# Fitting a minibinder to a reverse transcriptase

A tyrosine on a helix, with arginines for neighbours, is the landmark of this site on a reverse transcriptase from Panagrellus redivivus. The site also takes in loops that mix leucines, glycines and polar residues.

The target, possibly a single domain of the protein: MGKGLKLPLNCRRCHSAPETLAHVMGTCSKNNGLINQRHNQVLDLVKKTAGRQKDPKANLQIEPTIKTASGNFRPDLLYVTEKEIHVIDVTCPIEGGQNMQDSRTGKLQKYEPLRQHLEETHGKKATVQTIVIGMLGAWDPENFTTLTSLDIPRHRQVTLARRSIEASIDGTRRIYATHVRKA

The starting binder, 63 residues long: SKKKKYKKIAREYLKKMRKVLRPVLEKKDISLPDLDEESKKEFGISFEELFEEFWDVIEEEEE

Folding the sequences together gives this model.
Amino acid sequence: MGKGLKLPLNCRRCHSAPETLAHVMGTCSKNNGLINQRHNQVLDLVKKTAGRQKDPKANLQIEPTIKTASGNFRPDLLYVTEKEIHVIDVTCPIEGGQNMQDSRTGKLQKYEPLRQHLEETHGKKATVQTIVIGMLGAWDPENFTTLTSLDIPRHRQVTLARRSIEASIDGTRRIYATHVRKA
Amino acid sequence: SKKKKYKKIAREYLKKMRKVLRPVLEKKDISLPDLDEESKKEFGISFEELFEEFWDVIEEEEE
């Protein structure tokens, strides 16, 4: 109990956790709106870039609710082609340790029941893929595989990567600046 | 121009910021006071100030 008495070591805004970089940028309840805005700005860039495709037999769905026997799922994107179905989520974990890989693995596990459901109902191969961009701008090279699955040509993938990294950093900057100034 | 010089300086700060922060983030999360001390030690400005300077460089890039 000495820590609680000596420091309100807890966050200056939510008072419920230690005020660390990871807490402030990723989980603080008082920052939820800006945290969600960071995610949504990256998603907006991805969906706009993927929406420029011209294949009339491909269908891109934004945040669809999909009902299954295992429950309801709402992935960020569902991309349906003649050959395959891609379940795609965007995530912005803090860099460090295995956090980027753990975020990717967690999305795979979360959506595995949806992947199976889609294969059964559409008779096509389905995958779960992730776009993982660190809160401080780290880019996971596996993201390019996801962008290729969205039929985004390579030159647009490079531009999208740069702009998505900038959006993540700007979102994190806004969270940090707002958090310290509200104190 | 002074803007181009500042853009180069801000890019160099970004590279150093990522190097300084990466080992710390890999070992343990960092408190905001400790982060500010590291930023001041390395760059002479608070972490908030470093982010604002970095973002000024990013915002000047367009089509």

All structures and outcomes here are computed, so statements about binding describe how good an interface is predicted to be, with no experiment behind them. Each variant is made from, and compared with, the best design so far, called the reference. The first reference is the starting binder, which cannot be placed reliably on the target.

## 1. E48L

E48L replaces a glutamate in the binder's third helix, its contacts unknown, with leucine. Could this cost the binder some of its grip on the target?

Yes, the predicted grip loosens. The variant has no dependable placement either, so contacts cannot explain why.

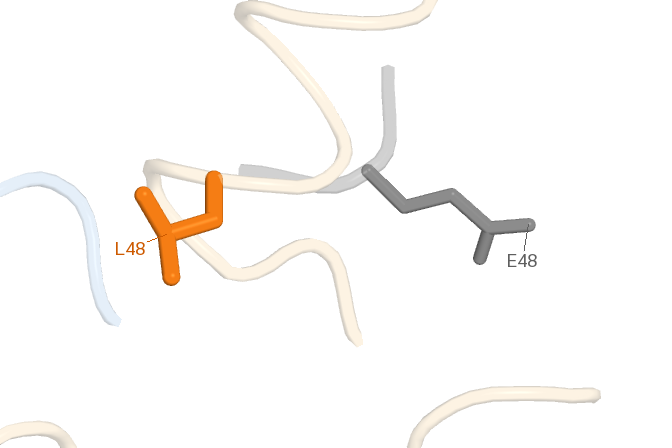
E48L, with the old binder laid onto the new pose, shows the old side chain in gray and the new in orange, with no target residue (blue in other close-ups) near enough to draw. Dashes in these pictures mark polar contacts in a single prediction; the text counts only contacts that most of the models share.

## 2. D29Y

D29Y puts tyrosine in place of a binder loop aspartate whose partners are also unknown. How does this variant fare against the reference?

It is predicted to fare worse. A small acid has become a bulky ring, but with neither design settled on the target, the cause stays open.

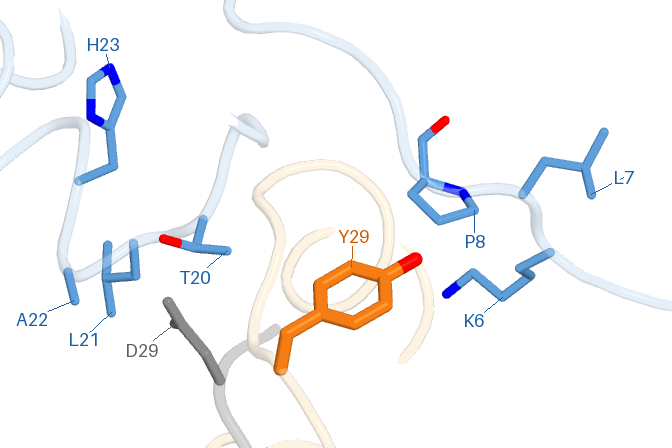
D29Y is shown with target K6, L7, P8, T20, L21, A22 and H23.

## 3. D36I

D36I exchanges an aspartate in the binder's second helix, again without assignable contacts, for isoleucine. What happens to binding?

It likely goes down, according to the prediction. The binder's position remains too uncertain to suggest a reason, and the starting design stays the reference.

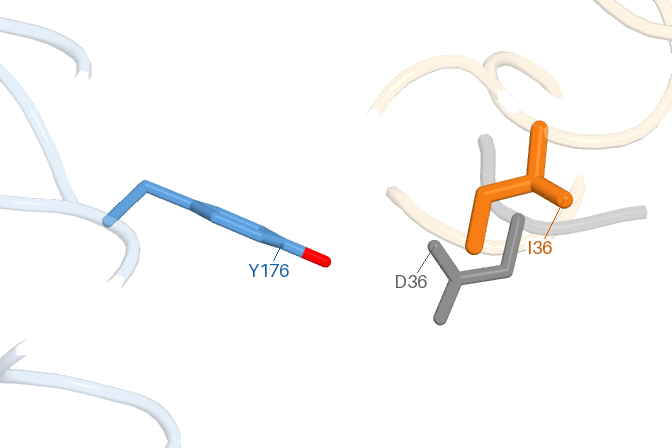
D36I is shown with target Y176.

## 4. F51L

F51L trims a phenylalanine in the binder's third helix, with no known partners, to leucine. In which direction does this push binding?

Upward, in the prediction, and F51L is carried forward. The binder now takes a definite position, with L51 resting against target R173 and Y176. Leucine may fit between the arginine's hydrocarbon stem and the tyrosine ring more easily than a rigid phenylalanine does.

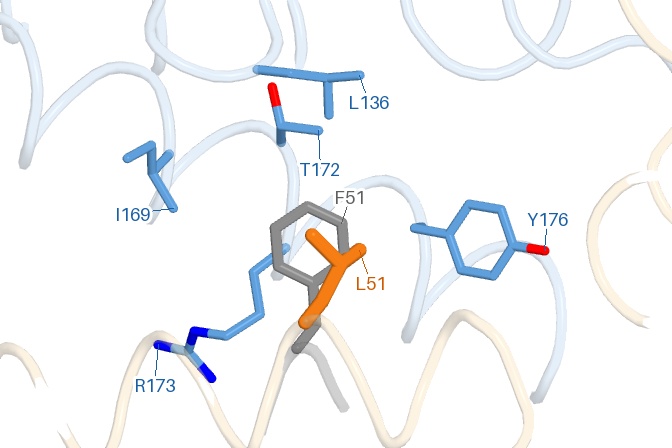
F51L is shown with target L136, I169, T172, R173 and Y176.

## 5. F54L + E62K

Both mutations lie in the binder's third helix. F54 has no lasting contact with the target, while E62 forms a salt bridge with target R163 but sits near the like charge of target E166. Could F54L + E62K weaken the binder's hold?

No, the modelled hold tightens, and both mutations are kept. L54 lies against target I169, and K62 just grazes target E166. Better hydrophobic fit or relief of charge repulsion could outweigh the lost salt bridge, but neither mutation is tested alone.

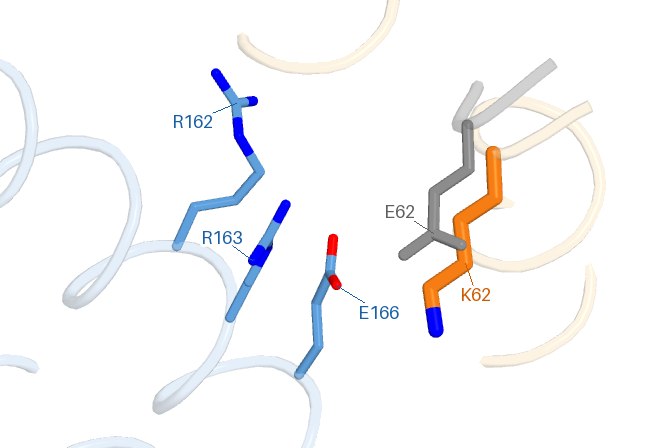
E62K is shown with target R162, R163 and E166.

## 6. L25E

L25E places glutamate in the binder's first helix, where the leucine makes a backbone-to-backbone hydrogen bond with target G97. How does this variant compare with the reference?

It is predicted to fare far better and becomes the reference. E25 nestles against target G96 and hydrogen-bonds to the backbone of G97. Binder V24 also reaches G96, while binder K28 gains a backbone hydrogen bond to target N99 and a salt bridge with target D102. Glycines leave their backbone accessible, so a polar side chain plausibly catches this loop and helps seat the neighbouring residues.

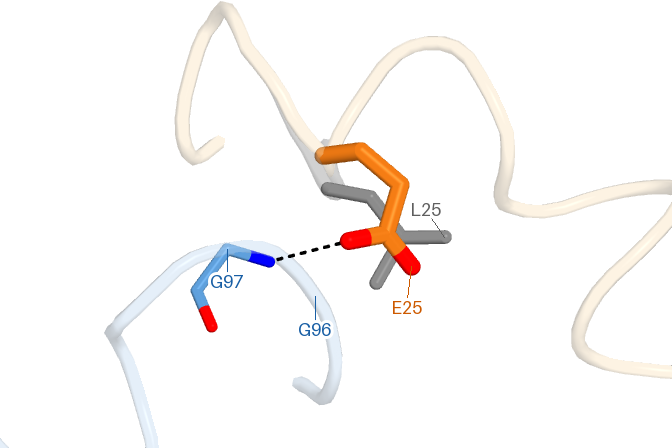
L25E is shown with target G96 and G97.

## 7. I30M + E48L

In the binder's loop, I30 leans on target L21 and shares a backbone hydrogen bond with it. Binder E48 touches target Y176 and forms a salt bridge with target R181. What happens to binding with I30M + E48L?

It is expected to go down. M30 keeps the backbone bond but loses the packing, and L48 touches target Y176 and A177 without the salt bridge. Binder V24, E25 and K28 also lose contacts with target G96, G97 and N99, respectively. Either mutation could be responsible, although E48L alone is also unfavourable in the starting binder.

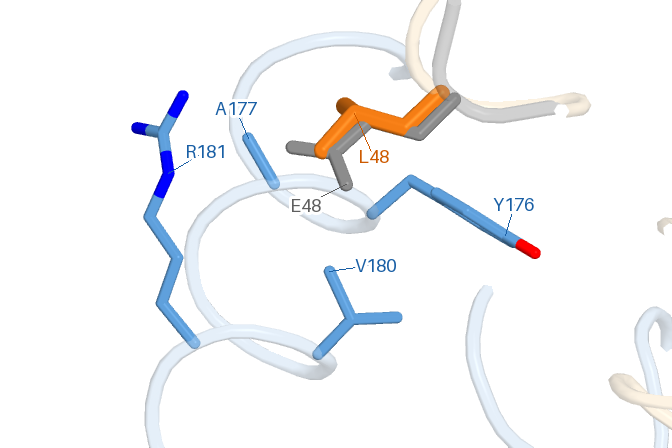
E48L is shown with target Y176, A177, V180 and R181.

## 8. E25Y

E25Y puts tyrosine where the binder's glutamate touches target G96 and bonds to the backbone of G97. Which way does this push binding?

Downward, as modelled, so E25 stays. Y25 rests against target E95 instead, without the hydrogen bond. Since leucine also trails glutamate here, this position seems to reward a well-placed polar group over hydrophobic bulk.

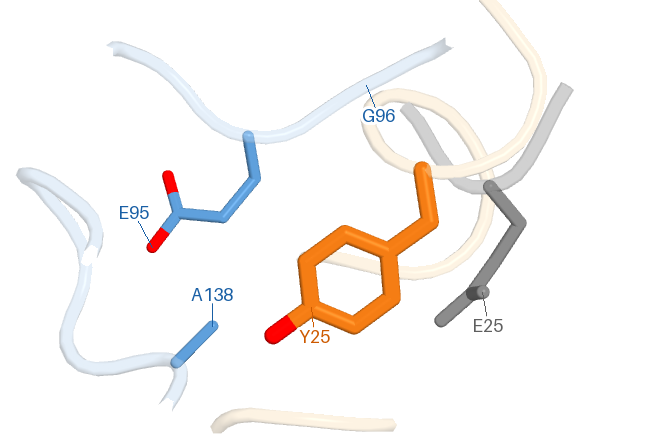
E25Y is shown with target E95, G96 and A138, with the old binder laid onto the new pose.

## 9. L32M + D36G

In the binder's second helix, L32 shares a backbone hydrogen bond with target E19 and sits among target E19, T20, V24 and Y176. Binder D36 only brushes Y176. Could L32M + D36G cost the binder some grip?

Yes, the predicted grip loosens greatly, and the binder shifts on the target. M32 loses T20 while keeping the other contacts, and G36 has no persistent partner. Flexible methionine may fill the space less well, and glycine may destabilize the helix, but their effects cannot be separated.

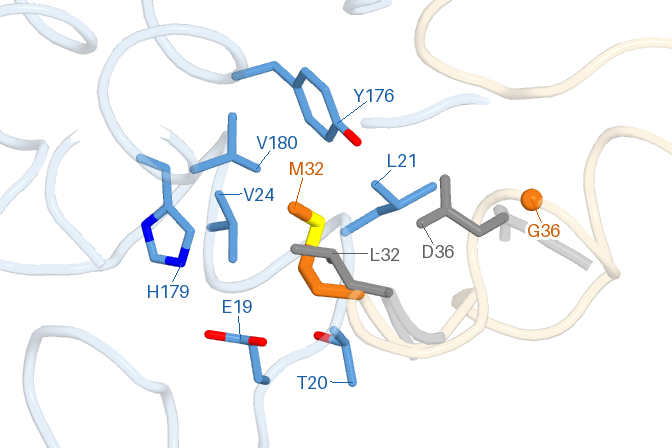
L32M + D36G is shown with target E19, T20, L21, V24, Y176, H179 and V180.

## 10. Y13H + K28L

Y13, in the binder's first helix, lies against target L136 and I169. K28, in the binder's loop, makes a backbone hydrogen bond to target N99 and pairs with the charge of target D102. How does Y13H + K28L fare against the reference?

It is predicted to fare far worse, and the binder can no longer be placed reliably. Histidine offers less hydrophobic surface and leucine cannot form a salt bridge, so either or both may remove an anchor.

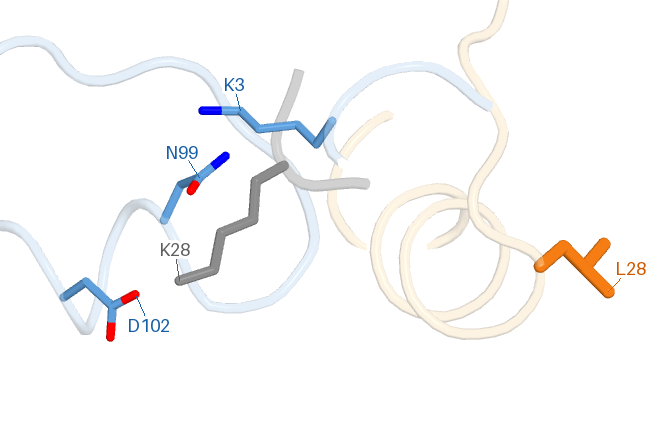
K28L is shown with target K3, N99 and D102, with the variant laid onto the reference's pose.

## 11. E48V + E61A

E48V + E61A removes two acids from the binder's third helix. E48 contacts target Y176 and bridges to target R181, whereas E61 has no regular partner. What happens to binding?

It likely goes up, by the prediction, and both mutations join the reference. V48 gives up the salt bridge but meets target Y176, A177 and V180, while A61 makes no lasting contact. Binder Y13 gains a hydrogen bond to the backbone of target L136, and binder I58 leaves target E166.

Compact, branched valine may suit this patch. Hydrophobicity alone seems insufficient, since both variants with leucine here fall behind, and a contribution from E61A cannot be excluded.

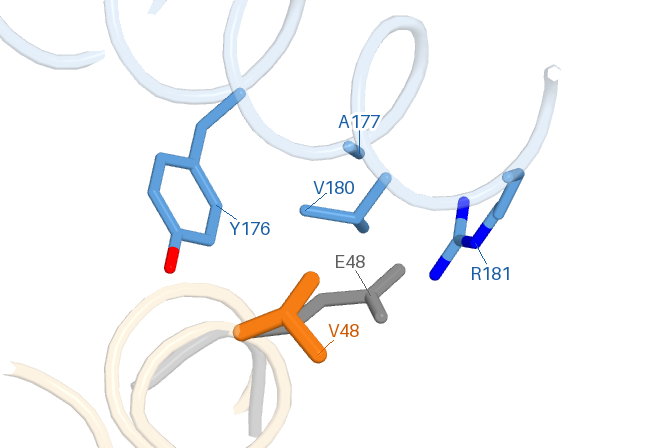
E48V is shown with target Y176, A177, V180 and R181.

## 12. L32I

L32I moves the side-chain branch of the binder leucine that bonds to the backbone of target E19 and touches target E19, T20, V24 and Y176. In which direction does this push binding?

Downward, in the prediction. I32 keeps those contacts and adds target L21, and the binder's third helix gains packing against target Y176 and I169. However, binder Y13 loses its hold on target L136 and I169. The altered shape may tilt the binder away from contacts worth more than those it gains.

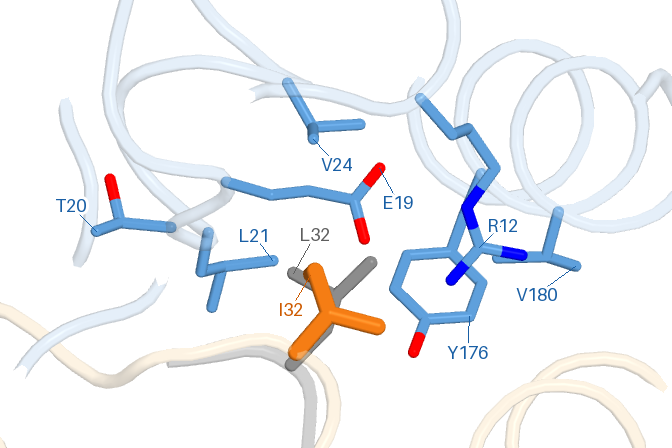
L32I is shown with target R12, E19, T20, L21, V24, Y176 and V180.

## 13. I30F + L32Y

Binder I30 and L32 bond to the backbones of target L21 and E19, respectively, and pack against that loop, with L32 also reaching target V24 and Y176. Could making both aromatic with I30F + L32Y loosen the grip?

Yes, the computed grip loosens sharply, leaving no trustworthy placement. The rings may be too bulky for the backbones to stay close, though neither mutation can be singled out.

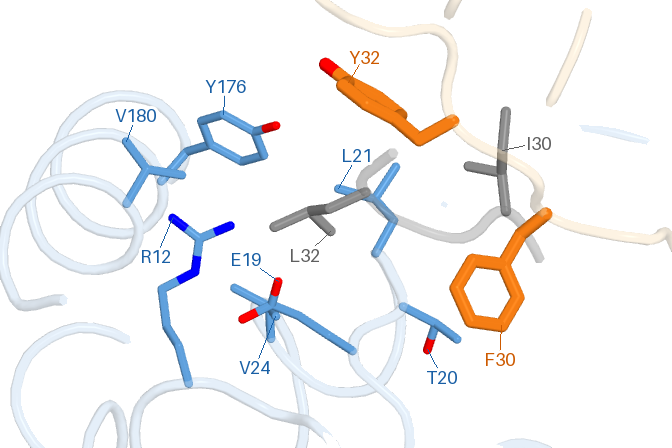
I30F + L32Y is shown with target R12, E19, T20, L21, V24, Y176 and V180, with the variant laid onto the reference's pose.

## 14. L35I

L35I reshapes a leucine in the binder's second helix that touches target L21 and Y176. How does this variant compare with the reference?

It is predicted to fare about equally, and the reference keeps L35. I35 retains L21 but loses Y176. Binder L32 picks up target L21 and binder L51 picks up target Y176, while binder V24 and E25 stop packing against target G96. The gains and losses may roughly cancel.

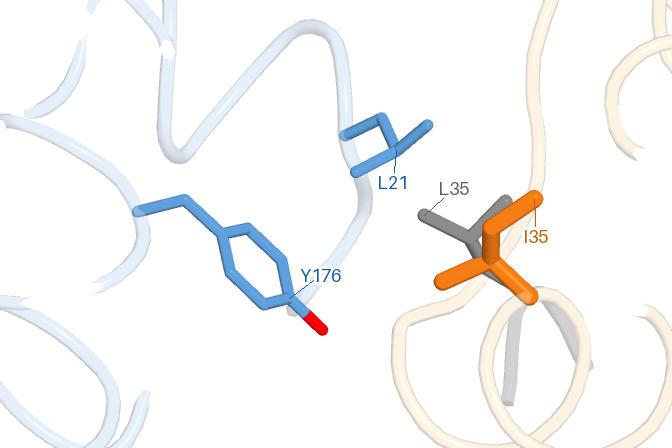
L35I is shown with target L21 and Y176.

## 15. D29E

D29E lengthens an acid in the binder's loop by one carbon. D29 fits against target T20 and A22, hydrogen-bonding to T20 and to the backbone of target L21 and A22. What happens to binding?

It is expected to fall steeply. E29 still touches T20, but the hydrogen bonds disappear. Binder Y6 loses target R162 and E166, and binder Y13 loses its bond to target L136, despite new packing by binder L14, L51 and L54. With the charge unchanged, aspartate's shorter reach is probably what suits this loop.

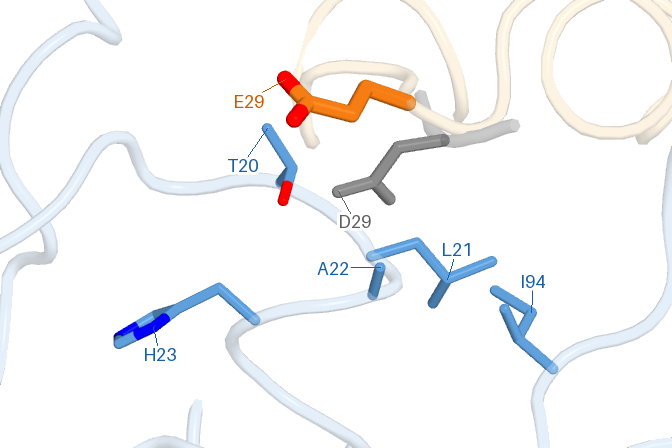
D29E is shown with target T20, L21, A22, H23 and I94.

## What this target wants from a binder

The best design is variant 11, which carries L25E + E48V + F51L + F54L + E61A + E62K. It has a confidently modelled interface and is predicted to bind far better than the start.

Its sequence: SKKKKYKKIAREYLKKMRKVLRPVEEKKDISLPDLDEESKKEFGISFVELLEELWDVIEEAKE

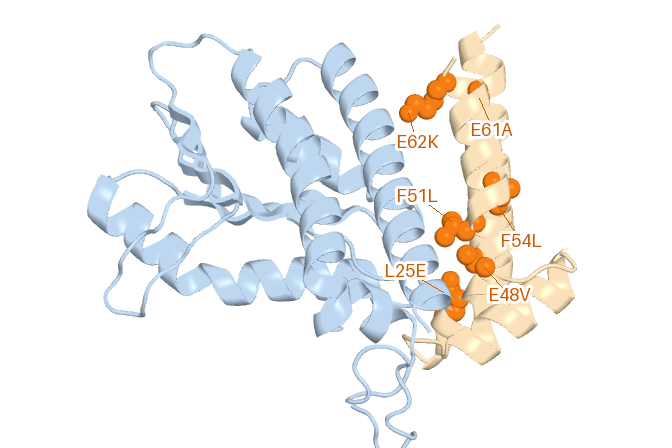
The final complex shows the target in pale blue and the binder in pale orange, with side chains that differ from the start as orange spheres.

Along target E19 to A22, the predictions favor a close fit: a short aspartate at binder position 29, with I30 and L32 pairing backbone to backbone. Near target G96 and G97 they favor a hydrogen-bonding glutamate at binder position 25, with binder K28 supplying a positive charge for target D102.

Around target Y176, the predictions favor modest aliphatic side chains, such as binder V48 and L51 and either leucine or isoleucine at position 35. Binder Y13, M17, L21 and F47 cover target L136, and binder W55 lies along the target helix from E166 to R173. Opposite charges complete the modelled interface, with binder E52 meeting target R173 and R181, and binder K62 meeting target E166.

The predictions discourage larger residues at binder position 29, leucine or tyrosine at 25, leucine at 48, phenylalanine at 51 and even a conservative swap at 32. Replacing binder Y13, K28 or I30, or putting glycine at 36, also looks risky, although that evidence comes only from paired mutations.